Designing a minibinder against a Bacillaceae helicase C-terminal domain-containing protein

The target is a helicase C-terminal domain-containing protein from Bacillaceae, and the sequence used here may be a single domain of it. The site combines a methionine-rich strand at its N-terminus with nearby strands, loops and helices that carry several acidic side chains.

Target sequence: MMIPMMVPKTKEYIKFRKTGIVTIEGCELVGDTSLTKRLYSRMLCGHYNRDKLQTFGDLASSTKDRLIVFYNFNEELNSLKQITAELERPISEVNGHVKDLFAYENDSDSITFIQYQAGAMGLNLQKANKVVFFTLTDKSELYEQAKKRIHRIGQNRTCFYYLMMCCDSVEEAILQTLNQRKDFTDELFDECKV

Starting binder, 88 residues: DDLEEEFLRLVARWLKLAIEQLPEMSEEVFREAVEQAFQIMIKWAERHGIDSRDWEKEMRKYLDKLLSKHKRFGPRRDDDDDDSDEDE

Modelled complex:
């Protein structure tokens, strides 16, 4: 079951889309290419969106069930781990640097952070029936693989997919593209008016 | 006020998507998912100074109306055709 968790985009997102430059949390983000514009627009919908981070905290505290959380950027992982530490939940993580499934395997209330690229490793995460997409990948194959981590032979429970998104933002355009089983490209981003 | 309008639009989009999934799950699972989503949305509204009580009451009433008319959850069976609404 796909459950959208919508939050408003920030004033910093709106400024960046209009001007190509914004300062947030002491960082200056300069979108001088299609790639940097796309990258920073996605980051402004992620860890730079406090409402999204707080909504993740509310989602995580609403259940004692295992959660699988997909993310893209290292900054997202850092912010998500800070929130999870406040909830006193045991943590696992899987990315290009770490493969730690100890809490996932041993604790029924664990939260496991998986970078989308690591999701291509064919992990079997059937102990969980709840997935959170904190941000979306721009790669259709990675998105489809992420959905399959908990929905495999042997899963008897309904699978819940919490899709966290900024309303009227690049994240909606990414989702539309992924639903067509296409990758979100610089060309599609340049045509995106949000 | 613009934020409250955007919030109501978000809730409406969620309900539309949830209703489309009614045939594929049990009523218990659906009600749990809806309740969890509403509690998260209430917390978000309260953080932004939006009084969530009026919209929540309306949306719960709308949901109850839909569920009272929807006599089945889960996948359709071979001879299931929804003609129970036609007998009324």
């Amino acid at each position: 079951m796909m459950i959208p968790m919508m939050v408003p985009k920030t004033k910093e997102y709106i400024k960046f889309r209009k001007t190509g430059i914004v300062t947030i949390e002491g960082c200056e983000l300069v979108g001088d290419t299609s790639l940097t514009k796309r990258l920073y627009s996605r980051m402004l919908c992620g860890h730079y969106n406090r409402d999204k981070l707080q909504t993740f905290g509310d989602l995580a505290s609403s259940t004692k069930d295992r959660l699988i959380v997909f993310y893209n950027f290292n900054e997202e992982l850092n912010s998500l781990k800070q929130i999870t530490a406040e909830l006193e939940r045991p943590i696992s993580e899987v990315n290009g640097h770490v493969k730690d499934l100890f809490a996932y395997e041993n604790d029924s209330d664990s939260i496991t952070f998986i970078q989308y690229q690591a999701g291509a490793m064919g992990l079997n995460l059937q102990k969980a029936n709840k997935v959170v997409f904190f941000t979306l990948t721009d790669k259709s194959e990675l998105y489809e693989q992420a959905k399959k981590r908990i929905h495999r032979i042997g899963q008897n429970r309904t699978c819940f997919y919490y899709l966290m998104m900024c309303c009227d933002s690049v994240e909606e355009a990414i989702l539309q593209t992924l639903n067509q089983r296409k990758d979100f490209t610089d060309e599609l981003f340049d045509e995106c008016k949000v | 006020d613009d934020l409250e309008e955007e919030f109501l639009r978000l809730v409406a989009r969620w309900l539309k998507l949830a209703i489309e999934q009614l045939p594929e799950m049990s009523e218990e699972v659906f009600r749990e998912a809806v309740e969890q989503a509403f509690q998260i949305m209430i917390k978000w509204a309260e953080r932004h100074g939006i009084d969530s009580r009026d919209w929540e009451k309306e949306m719960r009433k709308y949901l109850d109306k839909l569920l009272s008319k929807h006599k089945r959850f889960g996948p359709r069976r071979d001879d299931d055709d929804d003609d129970s609404d036609e007998d009324e």

All structures and binding outcomes described here are computed rather than measured. Each variant is made from, and compared with, the best design so far, called the parent sequence. Target residues are always identified as such, and all others belong to the binder.

1. Does V29L/R47M retain, exceed or fall short of the binding of the starting sequence? It is predicted to fall short. In the parent's second helix, V29 rests against target T158 and F160, and R47 forms a salt bridge with target D58. The variant has no reliable modelled position, so its contacts are unknown. Methionine cannot form that salt bridge, but the larger leucine could also contribute.

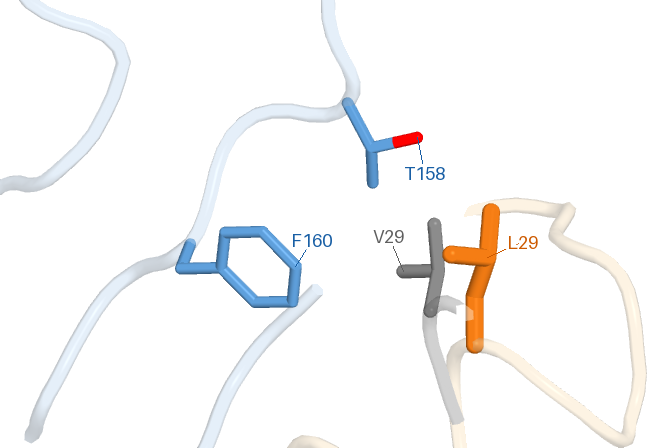
V29L beside target T158 and F160, with the old side chain gray, the new one orange and target residues blue. Here and below, any dashes link polar atoms that lie close in one sampled model; the description keeps to bonds found in a majority of the models.

2. Which binds more strongly, L3F/M25P or the parent sequence? The parent is predicted to. L3, in the first helix, makes no lasting target contact, while loop residue M25 lies against target M1. The variant cannot be placed with confidence. Proline shortens the side chain and restricts the backbone, which may disturb the loop, though its effect cannot be separated from that of L3F.

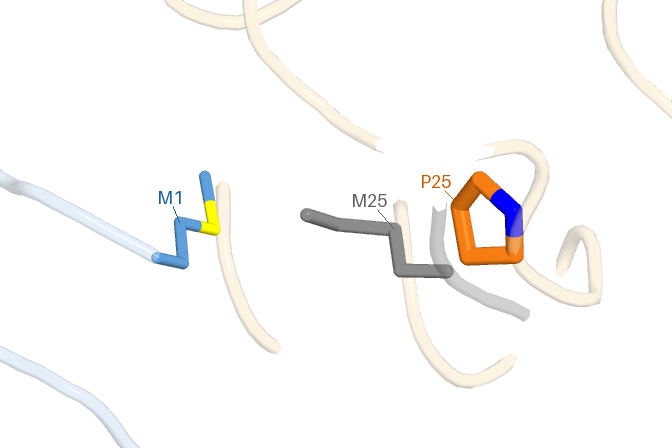
M25P near target M1, with the variant laid onto the parent's pose.

3. Is R13M/R47K worse at binding than the parent sequence? Yes, it is predicted to be worse. R13, in the first helix, pairs with target E172, as R47 does with target D58. No dependable pose emerges for the variant. Methionine removes one positive charge and lysine shortens the reach of the other, so either pairing might suffer.

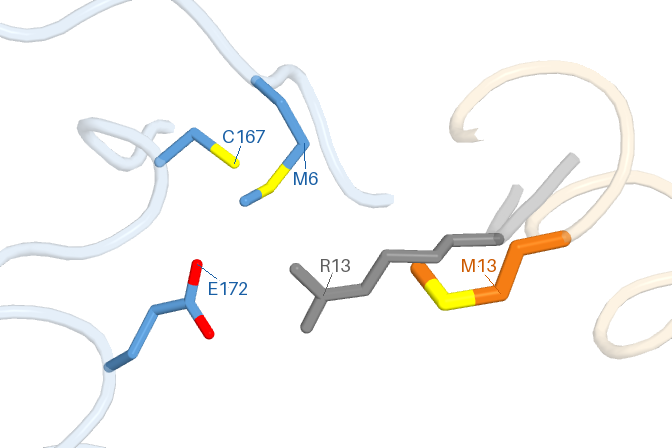
R13M near target M6, C167 and E172, with the variant laid onto the parent's pose.

4. Does R13Y/R47K improve or worsen binding? It worsens predicted binding, and the variant's placement is again uncertain. Tyrosine can form hydrogen bonds but offers target E172 no opposite charge. Because R47K recurs, the cause could lie at either position.

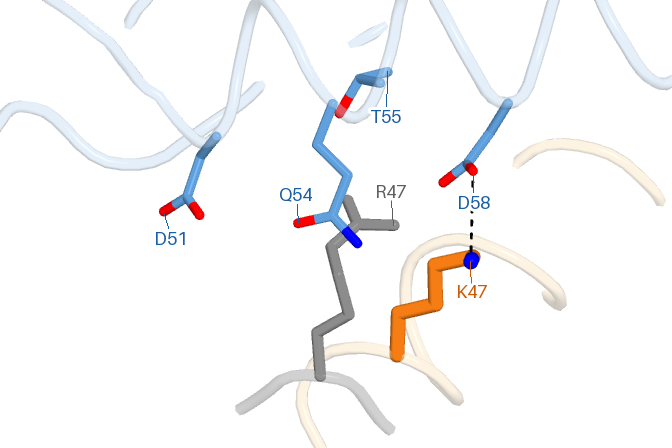
R47K with target D51, Q54, T55 and D58.

5. Is R13T/K43R deleterious to binding? Yes, it is predicted to be. Threonine is short and uncharged, a poor substitute in the salt bridge to target E172. K43, in the second helix, lies against target D58, and arginine preserves its charge. With no trustworthy pose for the variant, the lost charge at position 13 is only a plausible explanation.

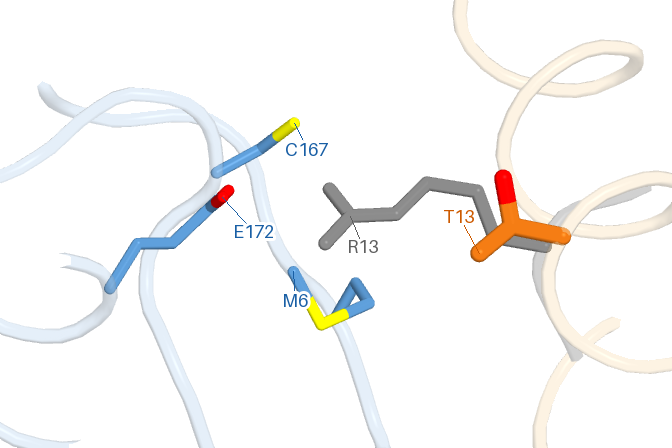
R13T near target M6, C167 and E172, with the variant laid onto the parent's pose.

6. Does L22N/A37Q retain, exceed or fall short of the parent's binding? It is predicted to exceed it by a wide margin. Loop residue L22 has no stable contact, and A37, in the second helix, only grazes target I3. N22 now lies against target M2 and hydrogen-bonds to its backbone, and Q37 does the same with target M6. Amide side chains suit the exposed backbone of a strand and may anchor it at both places, although neither replacement is tested alone. The binder also shifts: L17 gains target L175 and I40 gains target T55, while V29 leaves target T158. This variant becomes the parent sequence.

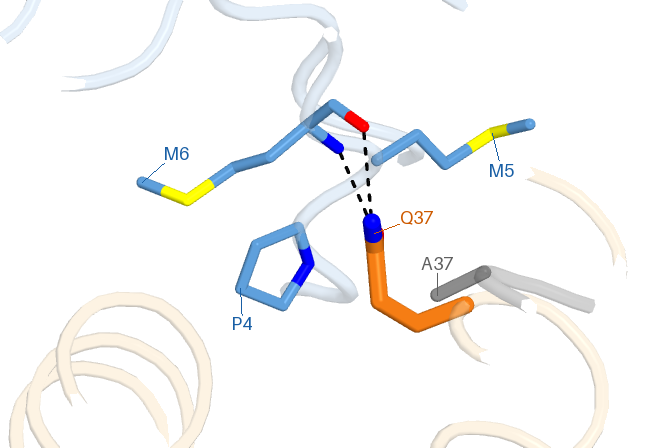
A37Q with target P4, M5 and M6, with the earlier binder laid onto the variant's pose.

7. Which binds more strongly, L10F/L17A or the parent sequence? The parent, by a large predicted margin. In the first helix, L10 nestles among target M6, V7, P8 and C167, and L17 touches target P4 and L175. F10 keeps only target P8 and C167, and A17 only target P4. A rigid ring and a shortened side chain probably both leave poorer hydrophobic packing.

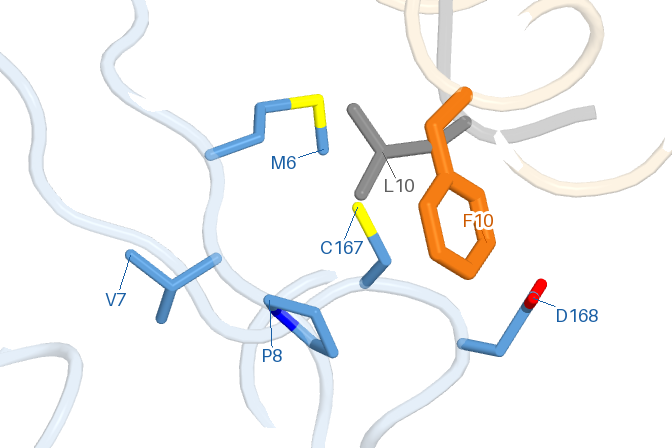
L10F with target M6, V7, P8, C167 and D168.

8. Is W14E/A33V worse at binding than the parent sequence? Yes, its computed binding is worse. W14, in the first helix, covers target P4 and M6 and hydrogen-bonds to the backbone of target P4. Glutamate touches both but cannot donate that bond. V33, in the second helix, adds target M1 to alanine's contact with target I3. Elsewhere, Q37 loses its backbone bond and R13 its salt bridge to target D168, so polar losses may outweigh the added packing.

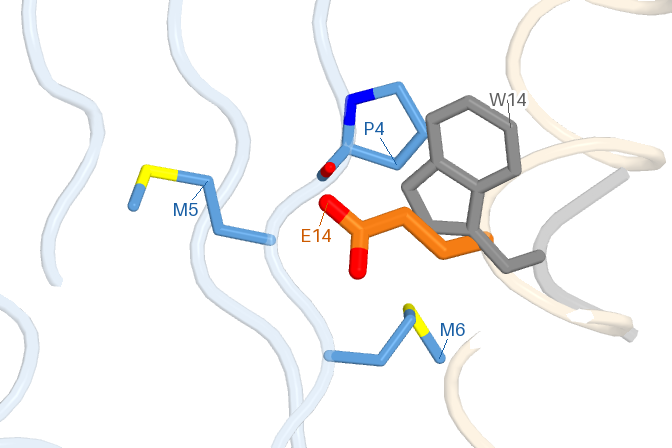
W14E with target P4, M5 and M6.

9. Does N22W/I40V improve or worsen binding? It greatly worsens predicted binding. Tryptophan spreads over target M2, P4 and L163 but gives up asparagine's backbone hydrogen bond. In the second helix, the smaller V40 keeps target T55 and loses target M5. Extra bulk at position 22 apparently does not compensate for these losses.

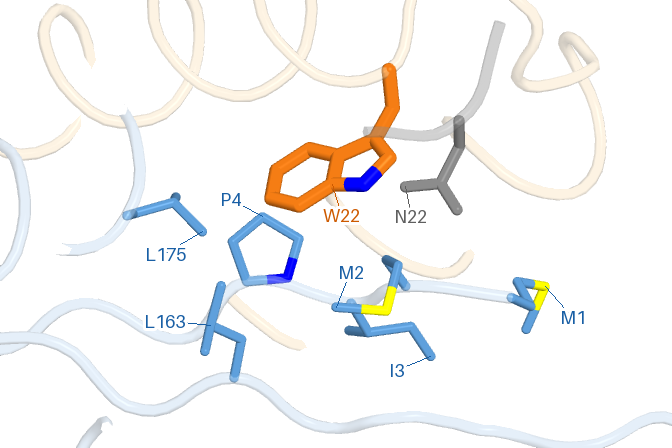
N22W with target M1, M2, I3, P4, L163 and L175.

10. Is R13K/Q37D deleterious to binding? Yes, severely so in the prediction. K13 keeps arginine's salt bridges to target D168 and E172. D37, however, loses both the hydrogen bond and the packing with target M6, and merely brushes target I3 and Y162. Aspartate is shorter than glutamine and lacks its hydrogen-bond donor, making it the likelier cause.

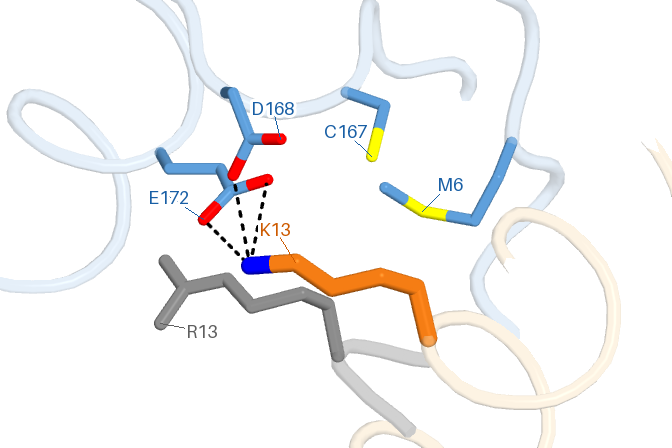
R13K with target M6, C167, D168 and E172.

11. Does L10M/M41K retain, exceed or fall short of the parent's binding? It is expected to fall short. M10 keeps all of leucine's partners. In the second helix, K41 trades methionine's contact with target P8 for a hydrogen bond to the backbone of target M6, while Q37 loses its own bond there. Lysine may be displacing a more suitable partner.

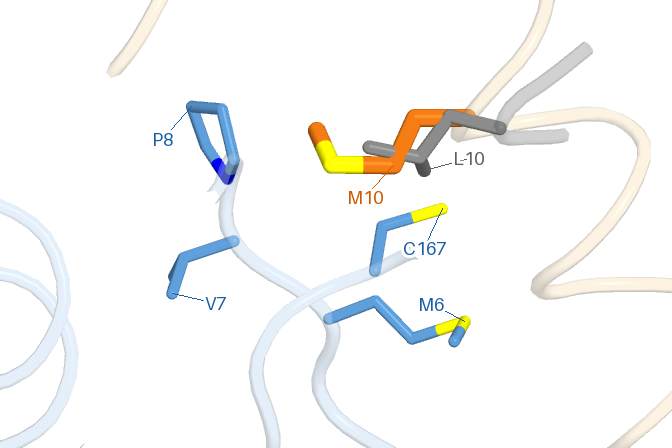
L10M with target M6, V7, P8 and C167.

12. Which binds more strongly, L10I/Q37K or the parent sequence? The parent is predicted to be far stronger. I10 loses leucine's contact with target V7. K37 lies against target I3, M5, L59 and Y162 instead of bonding to the backbone of target M6. Losing that bond and placing a charge among largely nonpolar side chains are both plausible costs.

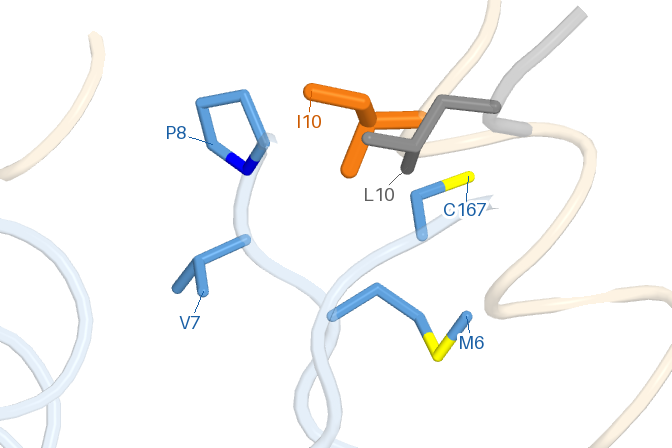
L10I with target M6, V7, P8 and C167.

13. Is L10M/R13K worse at binding than the parent sequence? No, it is predicted to be better. M10 keeps target M6, P8 and C167, though not target V7. K13 preserves the salt bridges to target D168 and E172 and now leans on target M6 and E172 rather than C167. These flexible side chains may fit well together, and their earlier setbacks may reflect their partners, M41K and Q37D. Both replacements are carried into the new parent sequence.

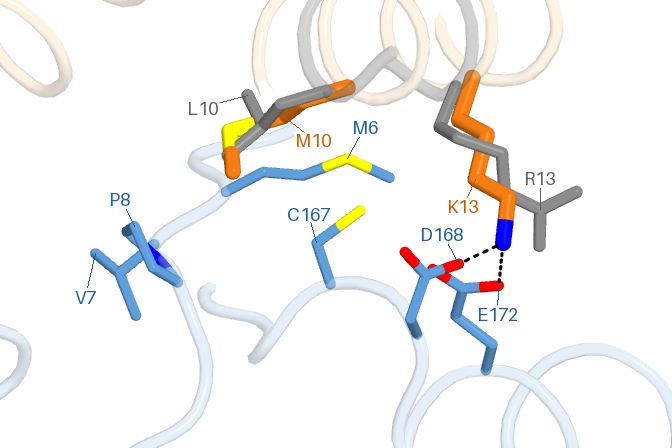
L10M/R13K with target M6, V7, P8, C167, D168 and E172.

14. Does N22Q/K43R improve or worsen binding? It worsens modelled binding. N22 touches target M1 and M2 and bonds to the latter's backbone, whereas Q22 touches only target M1. R43 keeps lysine's salt bridge to target D58. This suggests that the length of the amide side chain matters at position 22.

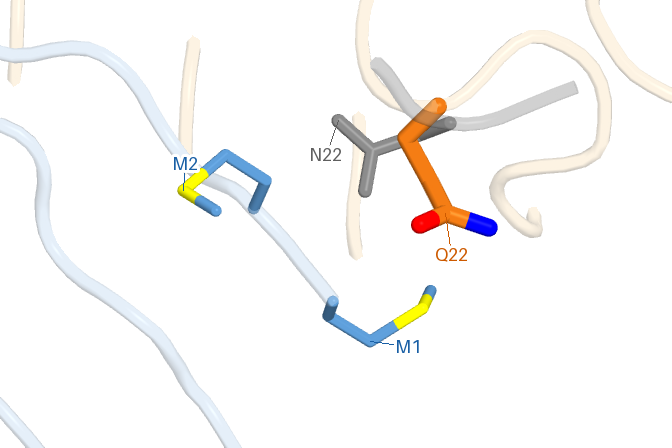
N22Q with target M1 and M2.

15. Is W14Q/Y62E deleterious to binding? No, it is predicted to be about neutral, and the parent is kept. Q14 preserves tryptophan's contacts and adds a hydrogen bond to the backbone of target M6, which may offset the loss of Q37's bond there. Unlike glutamate, glutamine can donate such bonds. Position 62, in the third helix, has no persistent target contact with either side chain.

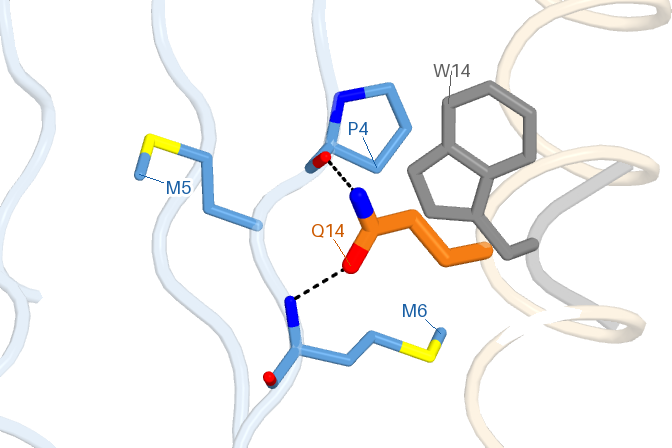
W14Q with target P4, M5 and M6.

16. Does A18T/W44L retain, exceed or fall short of the parent's binding? Its predicted binding falls short. Position 18, in the first helix, touches target P4 either way. W44, in the second helix, lies against target P8 and D51 and hydrogen-bonds to that aspartate. Leucine keeps the packing and adds target V7 but cannot form the bond, a possible reason for the decline.

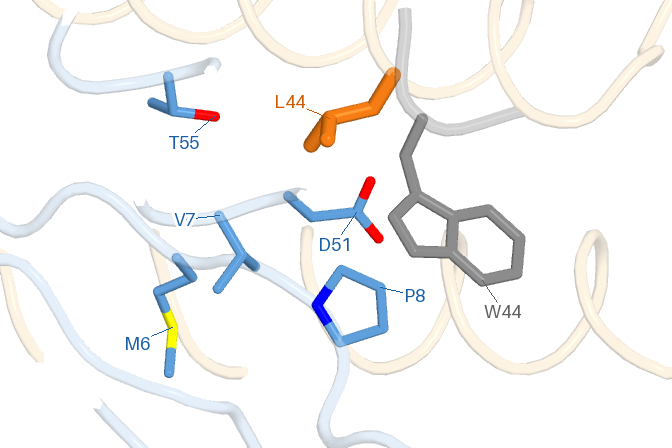
W44L with target M6, V7, P8, D51 and T55.

17. Which binds more strongly, W14Q/A18T or the parent sequence? Neither, as they look equivalent in the prediction, and the parent stays. Q14 still covers target P4 and M6, but the backbone bond moves from the former to the latter, and Q37 loses its hold on target M6. T18 keeps alanine's contact with target P4. Its apparent tolerance here points to W44L as the likelier liability in the previous variant.

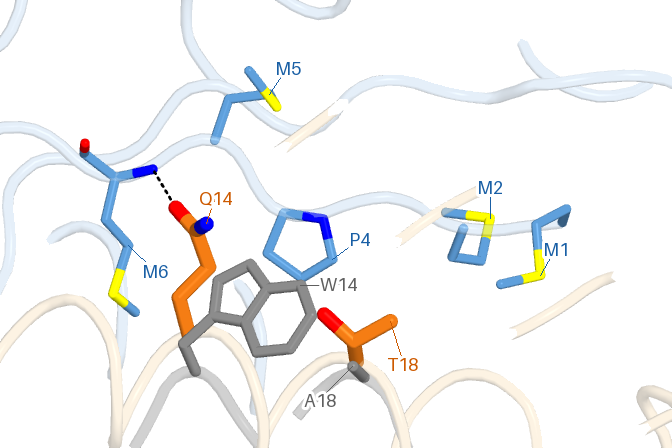
W14Q/A18T with target M1, M2, P4, M5 and M6.

18. Is M25V/D80P worse at binding than the parent sequence? Yes, it is predicted to be much worse. V25 touches target M1 as methionine does, and position 80, in the acidic tail, has no regular target contact before or after. W44 loses its hydrogen bond to target D51, but the contacts do not explain so large a decline.

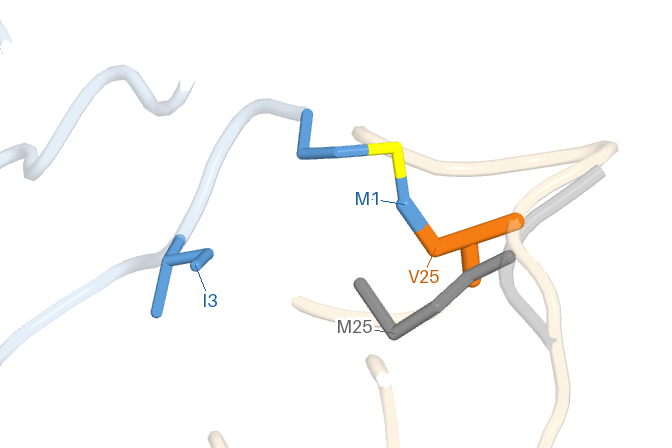
M25V with target M1 and I3.

The best design overall is variant 13, which carries L10M/R13K/L22N/A37Q. It is predicted to bind far better than the starting sequence, and its interface is modelled with confidence.

Final sequence: DDLEEEFLRMVAKWLKLAIEQNPEMSEEVFREAVEQQFQIMIKWAERHGIDSRDWEKEMRKYLDKLLSKHKRFGPRRDDDDDDSDEDE

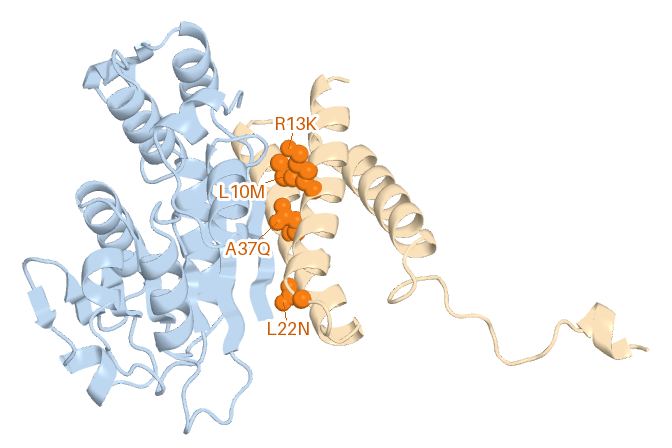
The whole final complex, with the target pale blue, the binder pale orange and the side chains that differ from the start as orange spheres.

The predictions favor a binder that hydrogen-bonds to the backbone of the target's N-terminal strand. N22 reaches target M2, W14 reaches target P4 and Q37 reaches target M6. These positions appear to need donors of suitable length, with glutamine also tolerated at 14. Around them, the predictions favor nonpolar packing: M10 against target M6, P8 and C167, L17 against target P4 and L175, M25 against target M1, and I40 against target M5 and T55.

On the acidic flanks, positive charges and hydrogen-bond donors are favored: K13 for target D168 and E172, K43 for target D58, and W44, R47 and H48 for target D51. Since every replacement comes paired with another, advice on single positions is an inference. With that limit, the predictions argue against an uncharged residue at 13, a charged one at 37 or 41, glutamate at 14, phenylalanine or isoleucine at 10, larger side chains at 22, and smaller ones at 17, 25, 40 or 44.